The target is 8-oxo-dGTP diphosphatase from Parafannyhessea umbonata.

Target sequence: MEAQSDRPVMRVVAAVIWRDDRVYAAQRGYGDMKDGWEFPGGKVEKGEAPEQALRREVREELGCELGGVFYLDTVEHDYDGFHLSMDVFACTPAAGEAPRSREHEAERWLTRDELLDMDWLPADRDVVMSLGMSWDEVFTEGRL

Starting minibinder sequence: MSELMKEALEIAQDIIDALEKNPNATPEEIFKELKKIRKKHGNSKLAKWIVQFVKIFVRAFKDEDHLPKILIKILKNFLKSEFFKKMLEKEAQ

Folding the sequences together gives this model.
């Protein structure tokens, strides 16, 4: 019996949206992590598959339908008071679609090199580091 | 050689050694080895990131013959990449 972790688990999804050799990032406008940068996403709801949650969150936050969706990894991070489990997906906008945030303070399309210059939230930084290492294989080798 | 580069090379060598020991490893067997290696390196951010990097490729190439050999080549190329060098520079600041 493992009794070492008592933290509630927050299950979330994150969309790494690719277009024109850039990925979309948004800056939080409220809360404890205000002004930190993140990939769009949110909590997985009861009875919802992670990909369903991903498409719902992107639609709700950005008004954008997704085309291709490819699971990358699950990032685990211990915050004070809870454990984050984040399913990360590489994806593209559906044809003719473009993300535009209604909730964030700022948004940007970032090149690979620009990833290292942003003030990311802790879990999103883990995504940035591994994604930047695998950029060509994920985005430019036709996986999407 | 910087302390971060030495650490990265140690982590990479652990992964390479595990992959060479079982050249016919399945994706599931590789994930198990990566978990052990991640645990061995404790709170290392580099171990977290390098293991996550390898896991992406295990999934991407899950149906390929000679998966361990493919992963070793990818990992060795990553250690020479400009992005990795920039990452280490930023972490050292």
């Amino acid at each position: 019996m493992e009794a070492q972790s008592d933290r509630p688990v927050m299950r979330v999804v994150a969309a790494v949206i690719w277009r024109d050799d850039r990925v979309y990032a948004a800056q939080r406008g409220y809360g404890d992590m205000k002004d930190g940068w993140e990939f769009p996403g949110g909590k997985v709801e009861k009875g919802e598959a992670p990909e369903q949650a991903l498409r719902r969150e992107v639609r709700e936050e950005l008004g954008c339908e997704l085309g291709g969706v490819f699971y990358l990894d699950t990032v685990e991070h211990d915050y004070d008071g809870f454990h984050l489990s984040m399913d990360v997906f590489a994806c593209t906008p559906a044809a003719g679609e473009a993300p535009r945030s209604r909730e964030h303070e700022a948004e940007r399309w970032l090149t690979r090199d620009e990833l290292l210059d942003m003030d990311w939230l802790p879990a999103d930084r883990d995504v940035v580091m591994s994604l930047g290492m695998s950029w060509d294989e994920v985005f430019t080798e036709g996986r999407l | 050689m910087s302390e971060l580069m030495k650490e990265a090379l140690e982590i990479a060598q652990d992964i390479i050694d595990a992959l060479e020991k079982n050249p016919n490893a399945t994706p599931e067997e590789i994930f198990k080895e990566l978990k052990k290696i991640r645990k061995k390196h404790g709170n290392s951010k580099l171990a977290k990131w390098i293991v996550q990097f390898v896991k992406i490729f295990v999934r991407a190439f899950k149906d390929e013959d000679h998966l361990p050999k493919i992963l070793i080549k990818i990992l060795k190329n990553f250690l020479k990449s400009e992005f990795f060098k920039k990452m280490l520079e930023k972490e050292a600041q």

All structures and binding effects here are computed rather than measured, so they may be mistaken.

## K48R

The template, meaning the best design so far, is at first the starting binder. Its K48, in helix 3, packs against the target's D126, forms a salt bridge with it, and hydrogen-bonds to the target backbone at E76. Is binding preserved in the K48R design?

Yes, predicted binding is essentially preserved. Arginine retains only the salt bridge, which suggests that positive charge is what counts here. The template stays as it is.

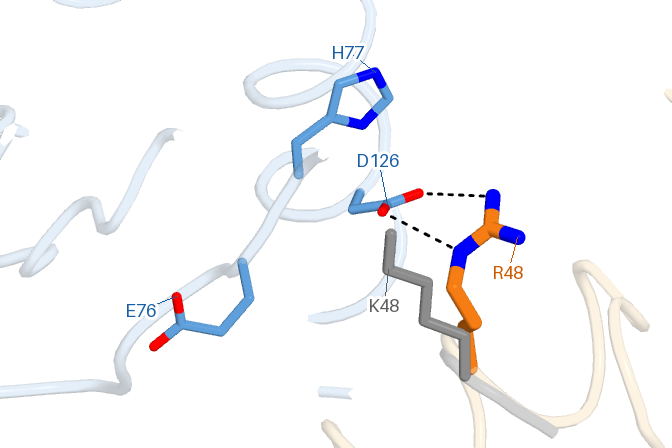
K48R beside target E76, H77 and D126, with the old side chain gray, the new one orange and the target's residues blue. Dashes in these pictures mark polar contacts in a single prediction; only those that persist from model to model count as bonds in the text.

## E91R

In helix 5, the binder's E91 forms a salt bridge with target R125. Imagine a design that differs from the template only by E91R. How would its affinity compare?

Its predicted affinity is lower. The design has no reliable modelled placement on the target, so its contacts are uncertain. Repulsion between the two arginines is a plausible cause, and E91 stays.

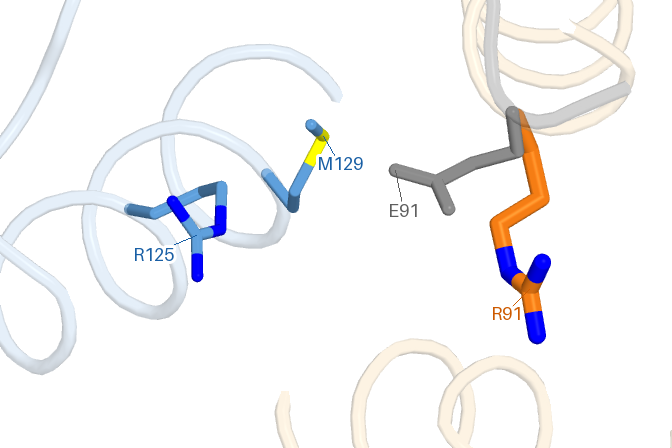
E91R with target R125 and M129.

## F83W

The binder's F83, also in helix 5, rests against target R112, L116, G132 and M133. Compared with the template, does the F83W design bind better?

Yes, predicted binding improves. Tryptophan keeps those partners, reaches target M129 and hydrogen-bonds to the backbone of R112. Nearby, binder F84 meets target M133, while binder M87 trades that residue for target L116. The larger ring probably fills the site more fully, and its NH offers a donor that phenylalanine lacks. This design becomes the template.

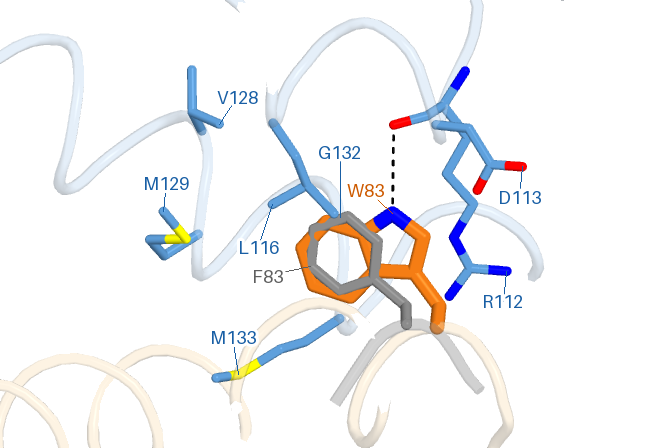
F83W among target residues including R112, L116, M129 and M133.

## R59E

From helix 3, binder R59 lies against target Y71, hydrogen-bonds to the backbone of L72 and pairs with the charge of D73. Would R59E tighten or loosen the grip on the target?

Loosen it, according to the prediction. Glutamate finds no lasting partner, binder K55 loses its salt bridge to target D73, and binder I56 leaves target L72. An acid facing D73 probably pushes this stretch of helix away from the target's strand.

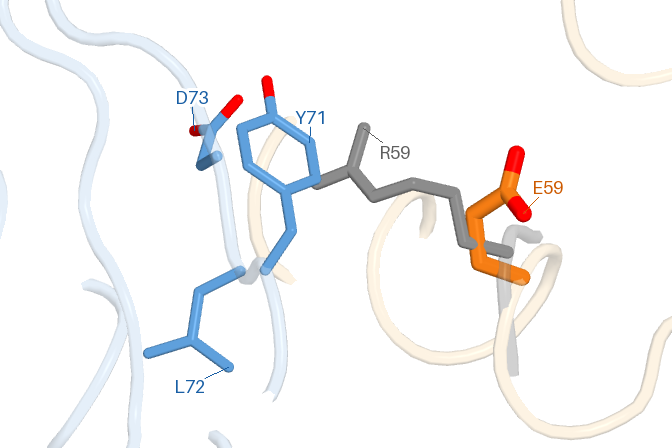
R59E with target Y71, L72 and D73.

## W49I

The binder's W49, in helix 3, hydrogen-bonds to target D126 and presses against D126, M129 and M133. Would W49I be likely to compromise the binder's hold?

Yes, the predicted hold is far weaker. Isoleucine still reaches both methionines but no longer engages D126, and binder F84 comes off target M133. Hydrophobic character alone seems a poor substitute for a broad ring that also donates a hydrogen bond.

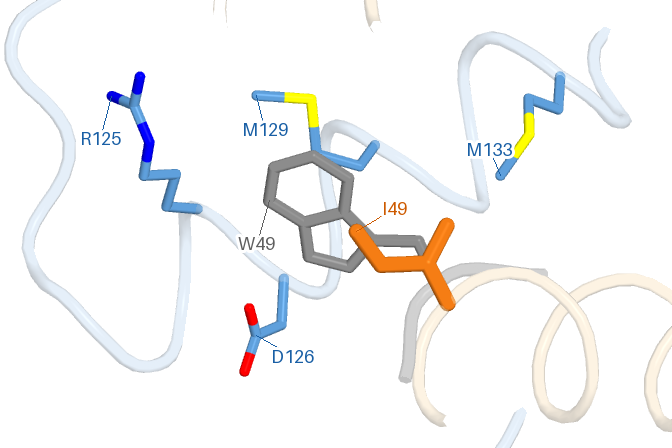
W49I with target R125, D126, M129 and M133.

## W83D

The template's W83 spans target R112, L116, M129, G132 and M133, with a hydrogen bond to the R112 backbone. Is binding preserved with W83D?

No, it is predicted to fall. Aspartate forms a salt bridge with R112 and still touches M133, and binder Q52 gains contact with target S130. However, binder F53, F84 and K86 lose their links to target S134, M133 and D113, respectively. A new charge pair apparently cannot repay the loss of a ring covering a largely nonpolar patch.

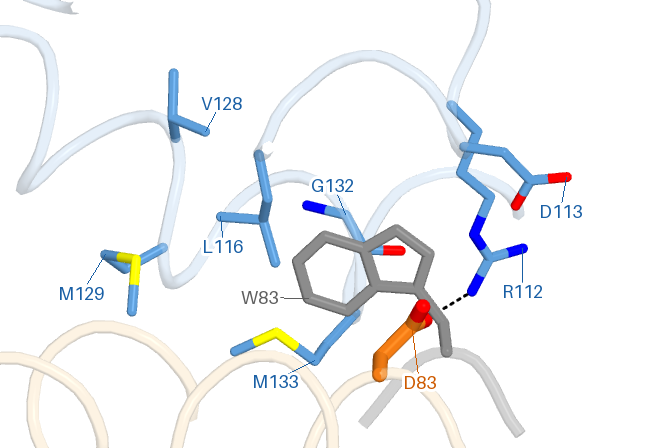
W83D among target residues including R112, D113, L116 and M133.

## I56S

In helix 3, binder I56 sits against target L72 and S130. Suppose the only mutation is I56S. How would affinity compare with the template's?

It is predicted to be lower. Serine only grazes those two residues. Although binder K86 gains contact with target L116, binder K55 loses its salt bridge, R59 its hydrogen bond and F84 its contact with target M133. Isoleucine's nonpolar bulk probably fills a gap and steadies the polar contacts around it.

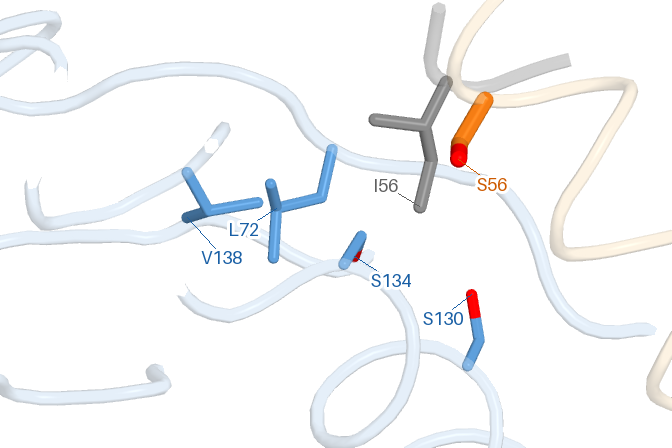
I56S with target L72, S130, S134 and V138.

## K48R alongside W83

In the template carrying W83, binder K48 still leans on target D126 and pairs with its charge. Does K48R improve binding in this setting?

No, computed binding is on a par. Arginine again keeps the salt bridge without the packing, while binder R59 adds packing against target D73. Either positive residue seems to serve, and the template keeps lysine.

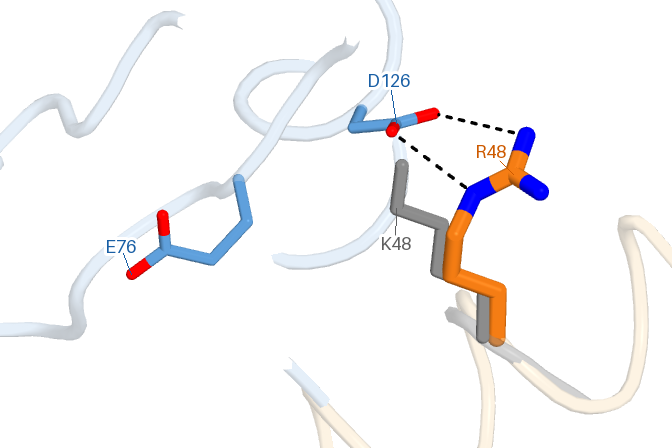
K48R with target E76 and D126.

## R59L

Return to binder R59, which engages Y71, L72 and D73 along the target's strand. Would the uncharged replacement R59L tighten or loosen the grip?

The modelled grip loosens. Leucine merely brushes target L72, and binder I56 loses its contact there. Since this mutation brings no negative charge, repulsion cannot be the whole story at this position. Arginine's own reach and polar bonds probably matter.

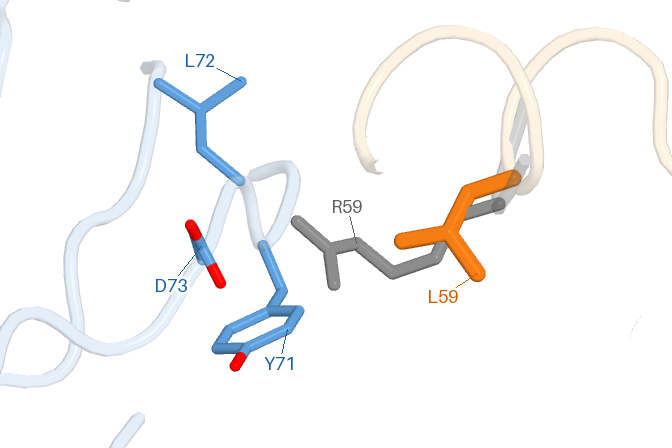
R59L with target Y71, L72 and D73.

## W83L

Binder W83 bonds to the target backbone at R112 and covers the patch around L116, M129 and M133. Would W83L, which keeps the position hydrophobic, compromise the hold?

Yes, and severely in the prediction. Leucine touches only target R112 and G132, with no hydrogen bond. Binder M87 takes over from F84 against target M133, and binder K86 loses its salt bridge to target D113. The site appears to need a wide aromatic surface.

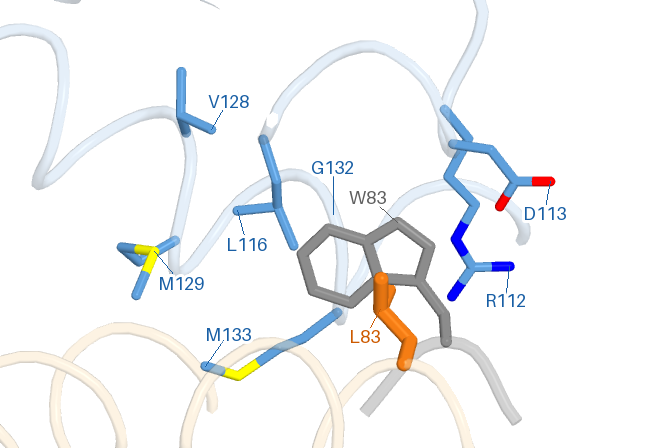
W83L among target residues including R112, L116, G132 and M133.

## W49G

Binder W49 ties together target D126, M129 and M133. Is binding preserved when W49G removes the side chain altogether?

No, predicted binding is reduced. Glycine scarcely reaches the methionines, binder K48 stops packing against target D126, and binder K55 and E91 lose their salt bridges. Binder Q52 does gain a hydrogen bond to target D73. Both replacements point to a need for the tryptophan ring, though the contacts do not clearly explain why glycine costs less than isoleucine.

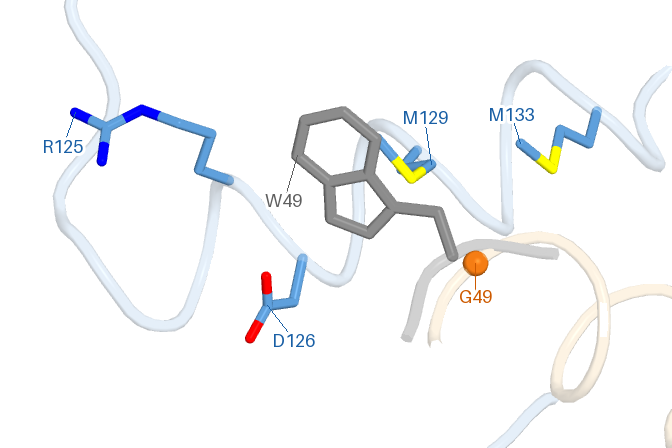
W49G with target R125, D126, M129 and M133.

## I74L

The binder's I74, in helix 4, has no consistent contact with the target. Picture the template with just I74L. How would its affinity compare?

Its predicted affinity is higher. Leucine now lies against target E137. The two side chains are the same size, but leucine branches farther from the backbone, which may help it reach the glutamate's carbon chain and generally suits a helix better. The template now carries F83W and I74L.

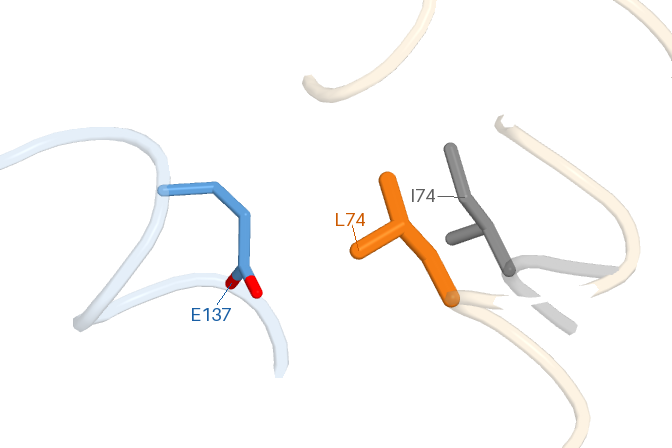
I74L with target E137.

## R59V

In this new template, binder R59 keeps its contacts with target Y71, L72 and D73. Does the R59V design bind any better?

No, predicted binding declines sharply. Valine makes no stable contact, binder I56 separates from target L72 and S130, and binder F61 from target E137. Like the other replacements, valine cannot supply arginine's bonds. Its short, branched shape, less comfortable in a helix, may add to the cost.

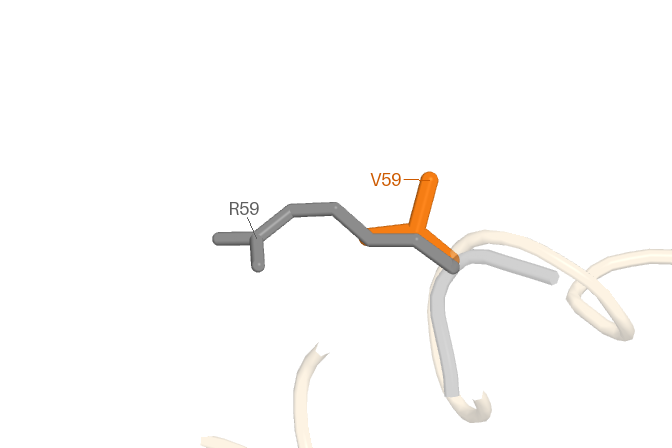
R59V, with the old binder laid onto the new pose and no target residues drawn.

## W83D alongside L74

With L74 in the binder, W83 touches target D113 as well as R112, L116, M129, G132 and M133, and keeps its hydrogen bond. Would W83D tighten or loosen the grip here?

It is expected to loosen it greatly. Aspartate holds only a salt bridge to target R112. Binder Q52, M87 and K90 find new contacts, but binder I56, F84 and M87 lose theirs with target S130, M133 and L116, respectively. Once more, the missing ring is the likely cause.

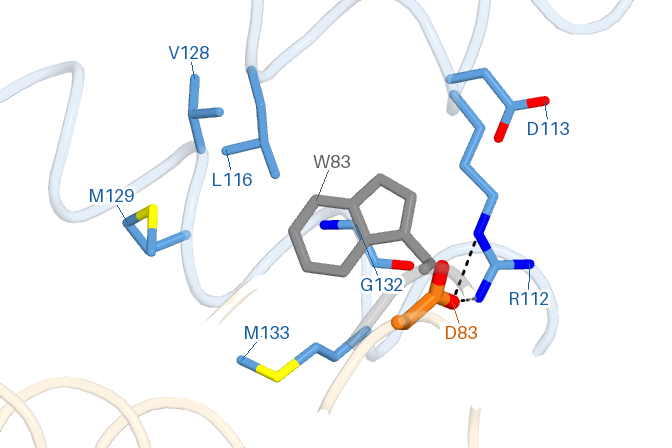
W83D among target residues including R112, D113, M129 and M133.

## F57L

In helix 3, binder F57 lies against target S134 and E137. Is F57L likely to compromise the hold?

Unlikely, since the predicted hold becomes much tighter. Leucine keeps E137 and gives up S134, so the contacts do not explain the gain. Perhaps a smaller, more flexible side chain fits more easily against the target's helix. F57L joins F83W and I74L in the template.

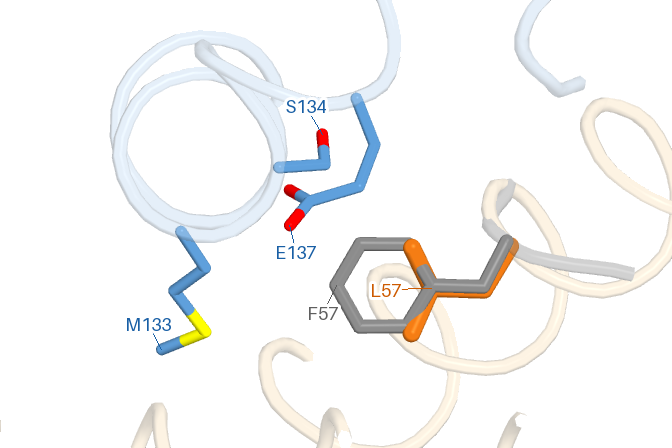
F57L with target M133, S134 and E137.

## Q52G

Binder Q52, in helix 3, only skims target D73, V75, D126 and S130. Is binding preserved in the Q52G design?

Yes, it is predicted to be about the same. Glycine remains in faint contact with D73 and S130. The backbone of binder W49 gains a hydrogen bond to target S130, and binder I56 reaches target S134. Glutamine probably contributes little here, and the template is unchanged.

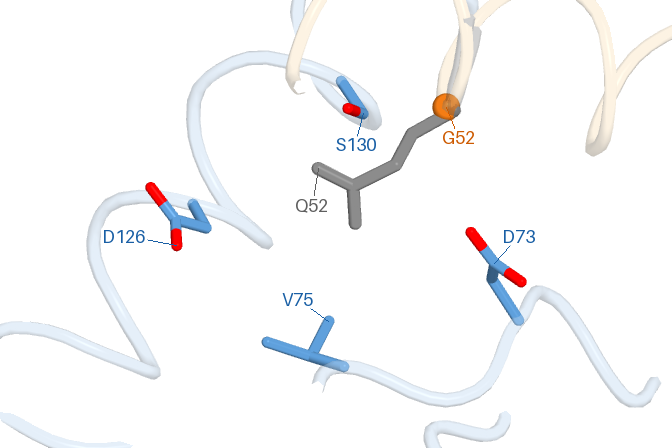
Q52G with target D73, V75, D126 and S130.

## What does this target want?

The best design carries F57L, I74L and F83W. It is predicted to bind far better than the start, with a confidently modelled interface.

Its sequence: MSELMKEALEIAQDIIDALEKNPNATPEEIFKELKKIRKKHGNSKLAKWIVQFVKILVRAFKDEDHLPKILIKLLKNFLKSEWFKKMLEKEAQ

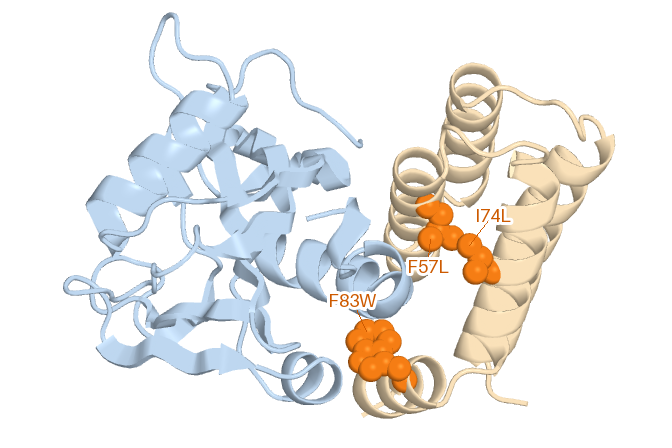
The whole final complex, with the target pale blue, the binder pale orange and the side chains that differ from the start as orange spheres.

The predictions favor tryptophan at binder positions 49 and 83, where each ring packs against target M129 and M133 and also donates a hydrogen bond. Along the target's strand, they favor arginine at binder position 59, facing target D73, supported by the nonpolar bulk of isoleucine at 56. Near target E137, they prefer leucine at binder positions 57 and 74, so a larger side chain is not always the better one.

They also favor complementary charges: lysine or arginine at binder position 48 for target D126, and glutamate at 91 for target R125. Binder position 52 tolerates losing its side chain. What the predictions argue against in the binder is shrinking either tryptophan, putting a small polar residue at 56, exchanging R59 for an acidic or aliphatic residue, and reversing the charge at 91.